Reading a nanobody interface on a bacterial carrier domain

The nanobody covers a mostly helical surface of its target, a carrier domain-containing protein from Planctomycetota, where exposed leucine and valine side chains are bordered by acidic residues and lysines. All structures and binding effects described here are computed, and none has been measured.

Target sequence: MDRTELSQMLLELVEDETGDKFSEISDDTDLRTGLRLDSLDMVSLILKIETRLSIKIESDELNGVTTVGRMLDLLQAKLDSCADRKAA

Starting nanobody: QLQLVESGGGLVQAGGSLRLSCTASGSVYVAGWFRQGPGKEREFVASIDSRYGRTYYADSVKGRFTISRDNAKNTLYLQMNSLKSEDTAVYYCAAVTRYYSSRPERHWGKGTRVTVSS

Co-folded model of the target and the binder:
């Protein structure tokens, strides 16, 4: 899944979580203030992402992940890592 | 309608400990604690998810507070150690339930008061 597809997926899940529509988001968009997600909403969103991508994200991996861009970077890294483990 | 009932608040000296409890009337997707100090906005404290039992903490409480749950009792706990005067607040249990509508529903307890004296 490339970064554009991940961005589209993330937007879909955020819109489902919030009930809001976002026409455009950027890598600099703050996950909480820019997308109107509080800390409990974020945990709910993480569970949806994990289900969709079949990955597990540890809570310490979310440290410093405050923007859309950093979230996409994390997800791409997890998908790359997950593929390597399954190839073992 | 999910019901959330907190207990365990009280007066405690700085450096002391308290354990808060929150009993839910049904299943929750994500549960956690928020707090509101005098003259302050409500802030996140800690949360735990239903799938993996993963915990999340605000930086101000990491290492001092521990969230846990007892699934058999539908009860969420917050163990608060090394309490500071800045921890004085009304503590609210919160939960998110999942619906297939446009937004998950958020539920709040009435709150339990914690006062930390110096």
């Amino acid at each position: 899944m490339d970064r554009t597809e991940l961005s589209q997926m993330l937007l879909e899940l955020v819109e489902d979580e919030t009930g809001d529509k976002f026409s455009e988001i950027s890598d600099d968009t703050d996950l909480r203030t820019g997308l109107r997600l509080d800390s409990l909403d974020m945990v709910s969103l993480i569970l949806k992402i994990e289900t969709r991508l079949s990955i597990k994200i540890e809570s310490d991996e979310l440290n410093g992940v405050t923007t859309v861009g950093r979230m996409l970077d994390l997800l791409q890294a997890k998908l790359d890592s997950c593929a390597d483990r399954k190839a073992a | 309608q999910l019901q959330l009932v907190e207990s365990g608040g009280g007066l405690v000296q700085a450096g002391g400990s308290l354990r808060l409890s929150c009993t839910a009337s049904g299943s929750v997707y994500v549960a956690g604690w928020f707090r509101q100090g005098p003259g302050k906005e409500r802030e996140f404290v800690a949360s735990i998810d239903s799938r993996y039992g993963r915990t999340y903490y605000a930086d101000s409480v990491k290492g001092r507070f521990t969230i846990s749950r007892d699934n058999a009792k539908n009860t969420l706990y917050l163990q608060m150690n090394s309490l500071k005067s800045e921890d004085t607040a009304v503590y609210y249990c919160a939960a998110v339930t999942r619906y297939y509508s446009s937004r998950p529903e958020r539920h709040w307890g009435k709150g339990t008061r914690v006062t930390v004296s110096s």

Numbering runs sequentially along each chain and follows no antibody scheme. In the starting model, binder Val30, Phe34 and Val96 gather around target Leu40, while binder Tyr29, Asp49 and Arg51 lie against target Leu47. Binder Arg54 and Arg106 reach acidic residues beside this patch. Each step tests one mutation in the current lead, meaning the best design so far, which is initially the starting nanobody.

1. Does the Arg54Lys variant lose predicted affinity for the target? Result: Yes, predicted affinity falls, and Arg54 stays. Binder Arg54 forms a salt bridge with target Glu50 and a hydrogen bond to the backbone of target Ile57. The lysine variant cannot be placed reliably on the target. Since lysine keeps the charge, arginine's reach and broad hydrogen-bonding group probably matter too.

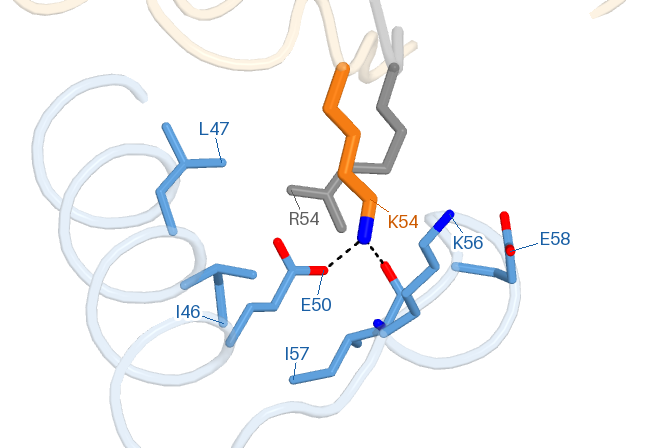
Arg54Lys is shown near target Glu50 and Ile57, with the old side chain gray, the new one orange and target residues blue. Throughout, dashed lines are the polar contacts of just the one model drawn; the discussion ignores those that don't recur across predictions.

2. Is modelled binding preserved in the Ser47Phe variant? Result: No, it is predicted to weaken, so Ser47 remains. Binder Ser47 only grazes target Leu40 and Val43. A phenyl ring might seem suited to these nonpolar neighbours, but the variant has no dependable binding pose. There may be too little room for the ring.

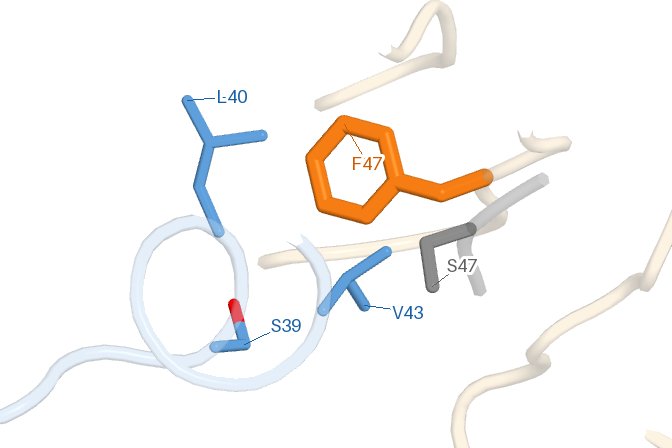
Ser47Phe is shown with target Ser39, Leu40 and Val43.

3. Is the Tyr29Leu version expected to bind better than the current lead? Result: No, the two are predicted to be on par, and the lead is unchanged. Binder Tyr29 rests against target Ser44 and Leu47, which leucine scarcely reaches. That packing appears to contribute little in this design.

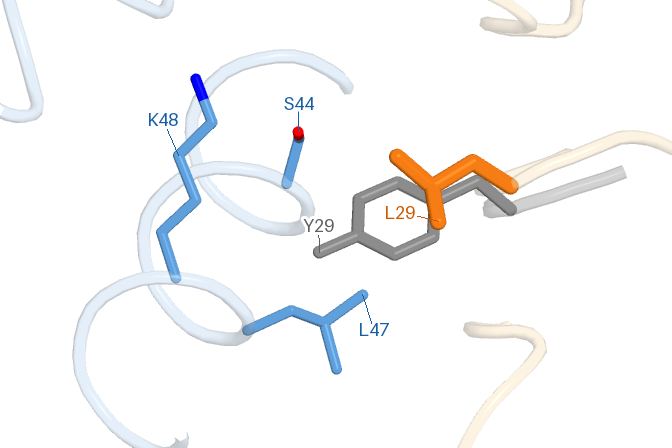
Tyr29Leu is shown with target Ser44, Leu47 and Lys48.

4. Is it true that Arg54Phe is predicted to bind more poorly than the current lead? Result: Yes, computed binding is weaker, and the mutation is dropped. Phenylalanine can form neither the salt bridge to target Glu50 nor the hydrogen bond to target Ile57, and the variant's placement is uncertain. Bulk seems a poor substitute for these polar interactions.

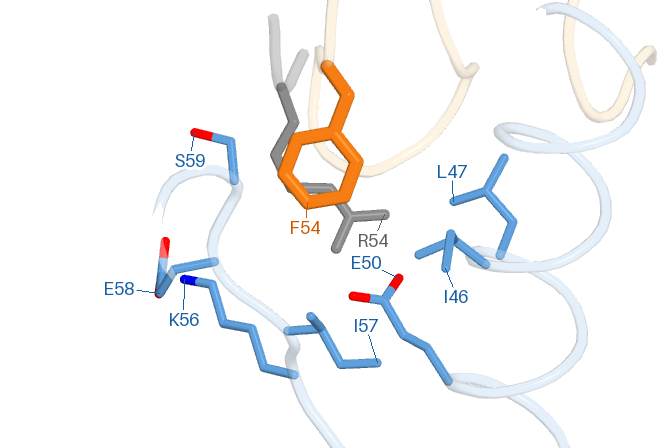
Arg54Phe is shown with target Leu47, Glu50, Lys56 and Ile57.

5. Does Val30Ile cost the binder predicted affinity? Result: No, predicted affinity is about the same, and without a gain Val30 stays. Binder Val30 sits against target Leu40, Val43 and Ser44. Isoleucine keeps these contacts and also reaches target Leu47. The site apparently accepts a slightly larger branched hydrocarbon without rewarding it.

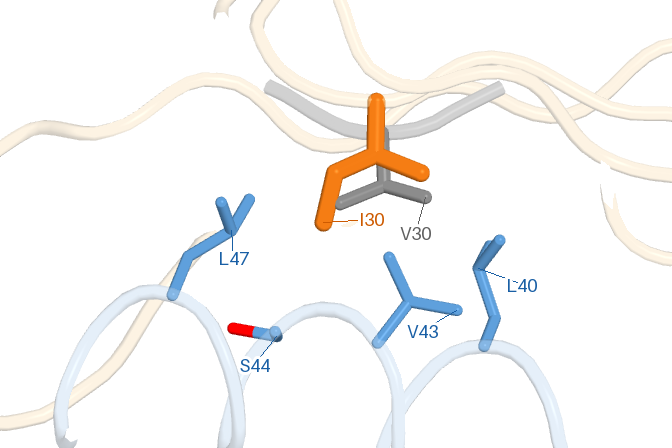
Val30Ile is shown with target Leu40, Val43, Ser44 and Leu47.

6. Does modelled binding hold up in the Arg54Ile variant? Result: No, the prediction is for reduced binding, and arginine is retained. Isoleucine offers no polar side-chain group to target Glu50 or the Ile57 backbone, and no trustworthy pose emerges. With lysine and phenylalanine also falling short, the site seems to favor arginine's combination of charge, length and hydrogen bonding.

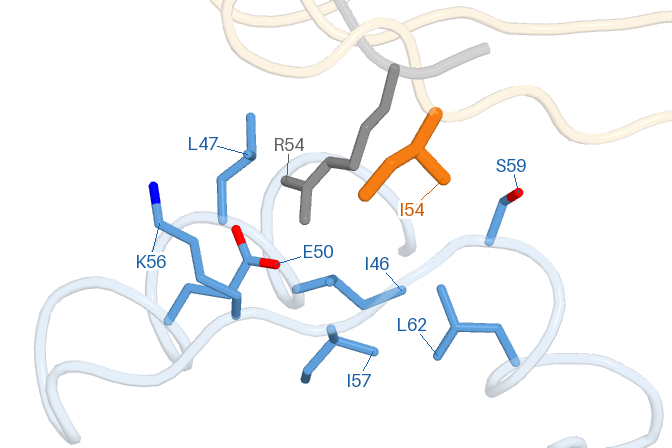
Arg54Ile is shown with target Ile46, Glu50 and Ile57.

7. Does Val30His make a better predicted binder than the current lead? Result: No, it is predicted to be poorer and is set aside. Valine's fit against target Leu40, Val43 and Ser44 gives way to an unsettled pose. Because isoleucine is tolerated here, histidine's polarity or ring shape is the likely difficulty on this largely nonpolar patch.

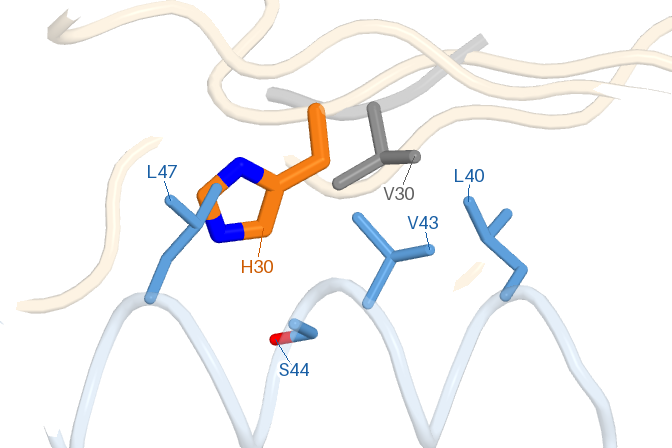
Val30His is shown with target Leu40, Val43, Ser44 and Leu47.

8. Is the Gly32Trp variant computed to bind more weakly than the current lead? Result: Yes, predicted binding is far weaker, and Gly32 stays. Binder Gly32 makes only glancing contact with target Leu40, and the tryptophan variant finds no convincing pose. The absence of a side chain may be what leaves space for that leucine.

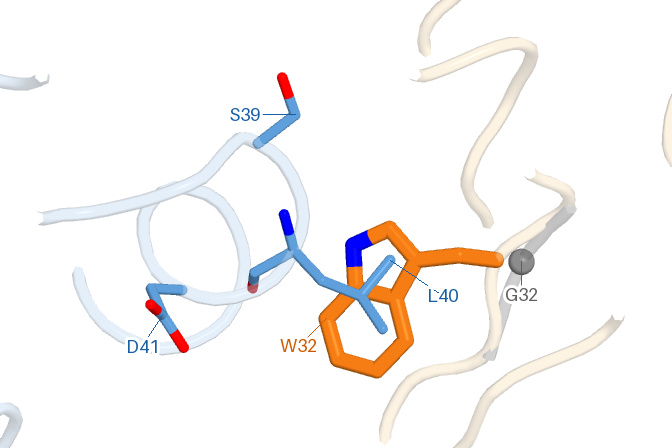
Gly32Trp is laid onto the earlier design's pose, beside target Ser39, Leu40 and Asp41.

9. Does the Tyr52Glu variant lose computed affinity? Result: Yes, affinity is predicted to drop, so Tyr52 is kept. Binder Tyr52 lies against target Lys56. Glutamate could in principle pair with that lysine, but the variant cannot be positioned with confidence. The ring's packing may be worth more than a possible charge pair.

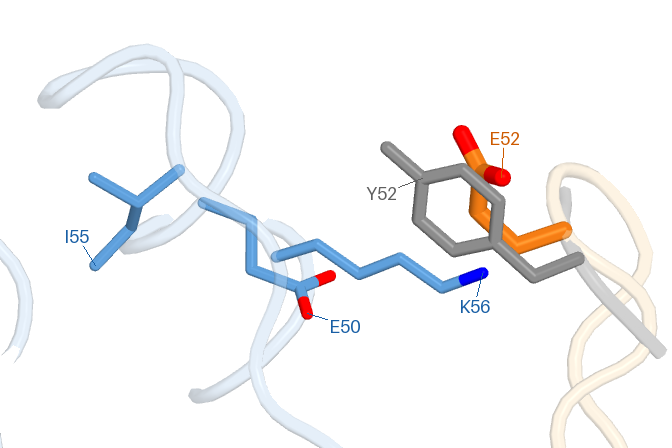
Tyr52Glu is shown with target Glu50, Ile55 and Lys56.

10. Is predicted binding preserved in the Val96Ile variant? Result: It is predicted to be preserved and greatly improved, and this variant becomes the current lead. Both valine and isoleucine at binder position 96 press against target Leu40, so the contacts alone do not explain the size of the gain. The extra carbon may fill space around the leucine more snugly.

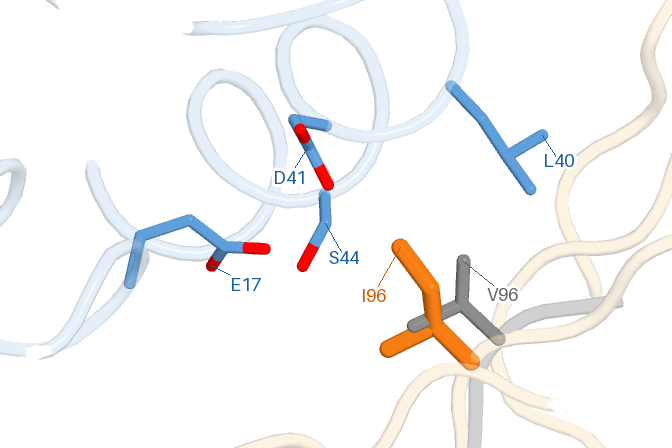
Val96Ile is shown with target Glu17, Leu40, Asp41 and Ser44.

11. Is the Arg51Leu version a better modelled binder than the current lead? Result: No, it is a poorer one in the prediction, and Arg51 stays. Binder Arg51 leans on target Leu47 and hydrogen-bonds to target Thr51. Leucine keeps the nonpolar contact but loses the hydrogen bond, which plausibly accounts for the decline.

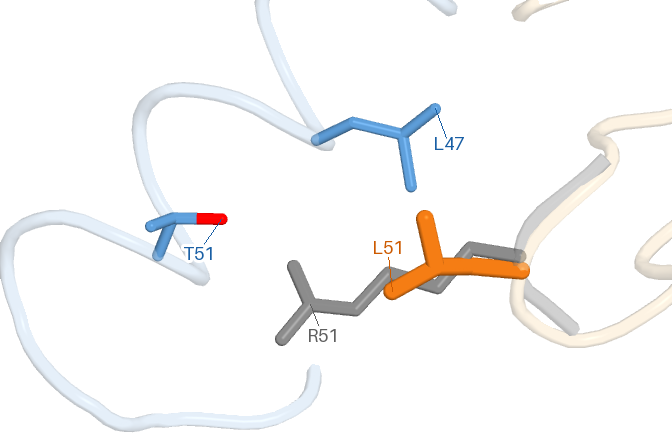
Arg51Leu is shown with target Leu47 and Thr51.

12. Is it true that Arg103Asn has poorer predicted binding than the current lead? Result: Yes, far poorer binding is predicted, and the mutation is discarded. Binder Arg103 only brushes target Asp16 and Gly19. Asparagine makes no consistent target contact, while neighbouring binder Pro104 gains contacts with target Thr18 and Gly19. These changes do not readily explain so large a loss. The loop may shift, or the positive charge may matter near this acidic stretch.

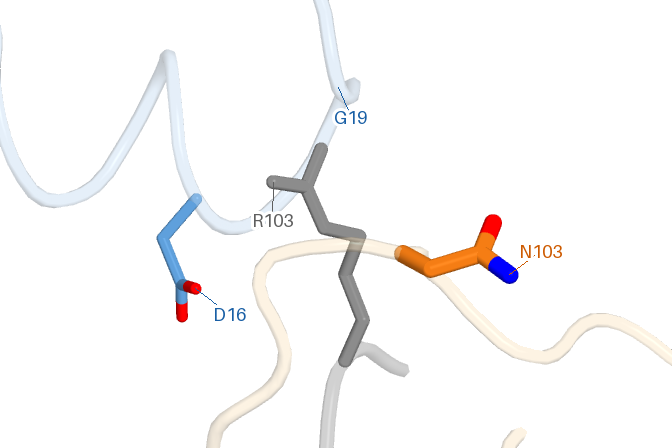
Arg103Asn is shown with target Asp16 and Gly19.

13. Does the Pro104Ser variant lose predicted affinity? Result: No, it gains predicted affinity and becomes the current lead, carrying Ile96 with it. Binder Pro104 simply rests on target Glu17. Serine keeps that contact, hydrogen-bonds to target Glu17 and Lys48, and forms a backbone-to-backbone hydrogen bond with target Asp16. Its hydroxyl and backbone NH, both absent from proline, probably suit this polar edge.

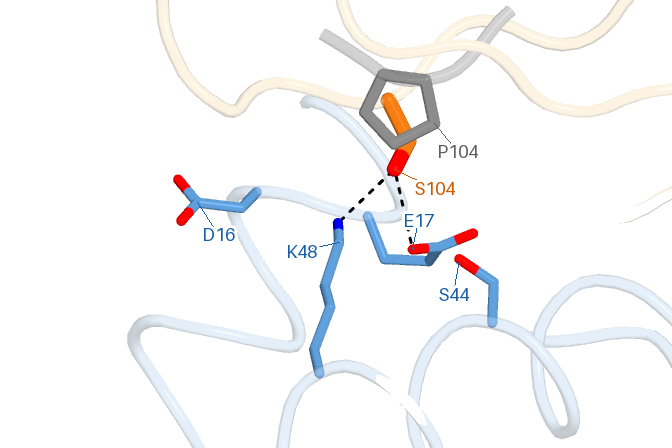
Pro104Ser is shown with target Asp16, Glu17 and Lys48.

14. Is computed binding maintained with Ser102Gly? Result: It is predicted to improve, and Gly102 joins Ile96 and Ser104 in the current lead. Binder Ser102 lightly touches target Asp16 and Lys48, whereas glycine hydrogen-bonds to that lysine through its backbone. Glycine's flexibility may let the loop turn a carbonyl toward the lysine.

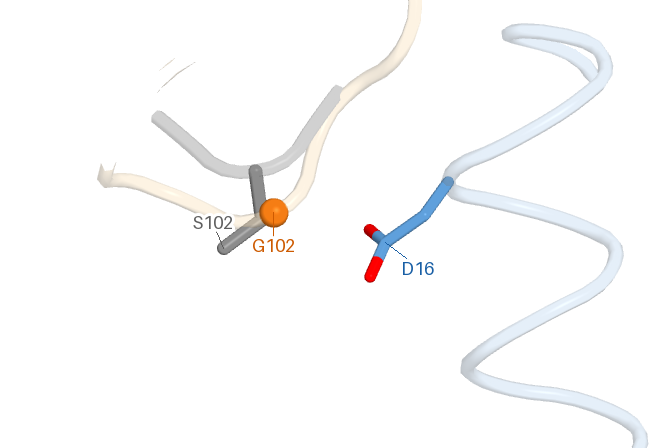
Ser102Gly is shown with target Asp16.

15. Should the Arg106Ile version be expected to bind better than the current lead? Result: No, it is predicted to bind far more poorly, and Arg106 remains. Binder Arg106 forms salt bridges with target Asp38 and Asp41 while lying against target Leu40. The isoleucine variant yields no reliable pose. A hydrocarbon cannot pair with the aspartates, which probably explains much of the loss.

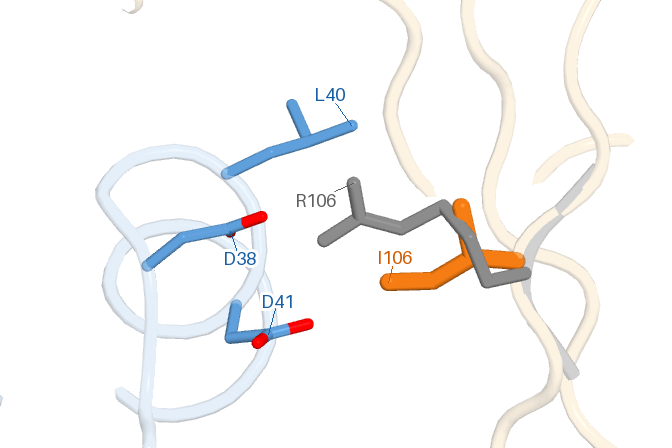
Arg106Ile is laid onto the earlier design's pose, beside target Asp38, Leu40 and Asp41.

16. Does Tyr29Leu, tried again in the current lead, weaken predicted binding? Result: Yes, this time it is predicted to weaken, and Tyr29 stays. Besides touching target Ser44 and Leu47, binder Tyr29 now lies against target Lys48 and hydrogen-bonds to its backbone. Leucine manages only a faint contact with target Leu47. The tyrosine seems to have more to lose than in step 3, so a neutral mutation need not stay neutral as a design changes.

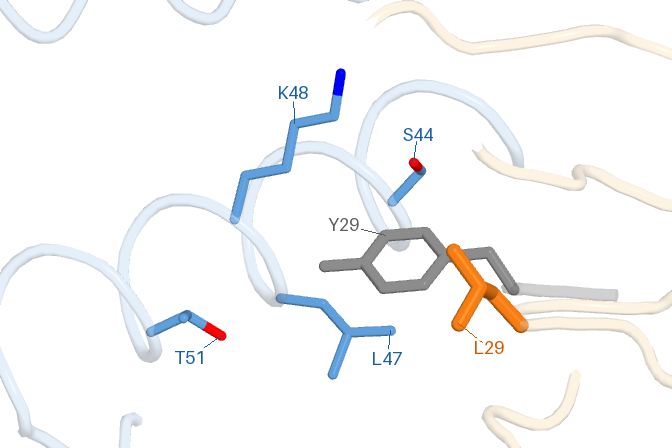
Tyr29Leu is shown with target Ser44, Leu47, Lys48 and Thr51.

17. Does the Ser104Lys variant give up modelled affinity? Result: Yes, predicted affinity is lower, so Ser104 is retained. Lysine forms salt bridges with target Glu17 and Asp41, still touches Glu17 and hydrogen-bonds to its backbone. However, serine's bonds to target Asp16 and Lys48 disappear. Binder Gly102 also loses its bond to target Lys48, and binder Ile96 its contact with target Ser44. The new charge pairs apparently fail to repay these losses.

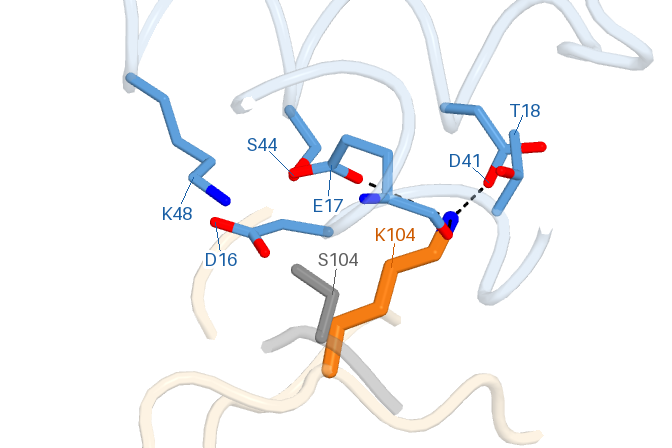
Ser104Lys is shown with target Asp16, Glu17, Asp41 and Lys48.

18. Is predicted binding preserved in the Gly32Ala variant? Result: No, it is predicted to fall sharply, and Gly32 stays. Alanine presses on target Leu40, which glycine only skims. Meanwhile binder Tyr29 and Ile96 lose their packing against target Ser44, and binder Phe34 against target Asp38. Taken with the tryptophan result, this suggests that even a methyl group keeps the surfaces from seating closely.

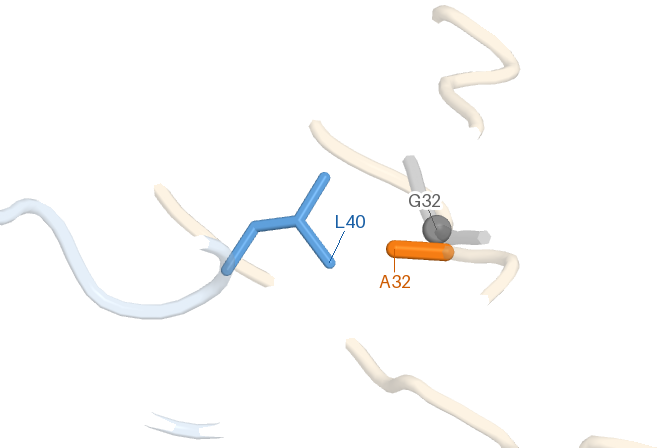
Gly32Ala is shown with target Leu40.

The best design overall carries Val96Ile, Ser102Gly and Pro104Ser. It is predicted to bind far better than the starting nanobody, and its interface is modelled with confidence.

Final nanobody: QLQLVESGGGLVQAGGSLRLSCTASGSVYVAGWFRQGPGKEREFVASIDSRYGRTYYADSVKGRFTISRDNAKNTLYLQMNSLKSEDTAVYYCAAITRYYSGRSERHWGKGTRVTVSS

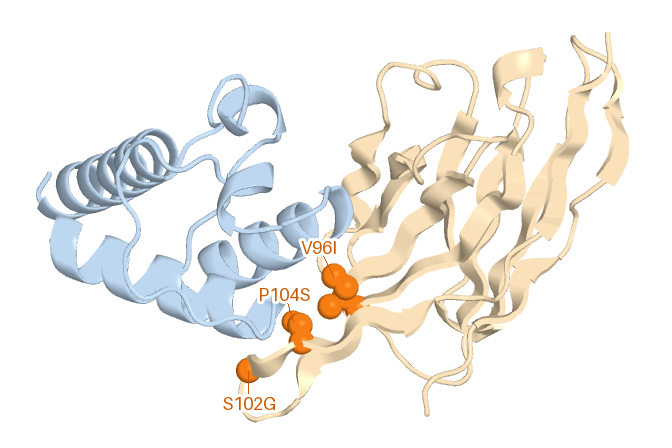
The whole final complex is shown with the target pale blue, the binder pale orange and the side chains that differ from the start as orange spheres.

Against this target, the predictions favor a close nonpolar fit around its Leu40 and Val43. On the binder, that means isoleucine at 96, valine or isoleucine at 30, and glycine at 32. Binder Phe34, Phe44 and Tyr56 also line this region, although no step tests them.

Around that patch, the predictions favor specific polar partners: binder Arg106 for target Asp38 and Asp41, binder Arg54 for target Glu50 and the Ile57 backbone, and binder Arg51 for target Thr51. Binder Tyr29 and Tyr52 suit target Lys48 and Lys56, respectively. In the binder's long loop, small residues at 102 and 104 support hydrogen bonds to the target's Asp16, Glu17 and Lys48, and arginine is preferred at 103 despite its light contact.

The predictions argue against adding a side chain at binder position 32, placing a large ring at 47 or histidine at 30, and trading away the interface arginines or the tyrosines at 29 and 52. They also caution against adding a contact or salt bridge, as with alanine at 32 or lysine at 104, when it comes at the expense of neighbouring interactions.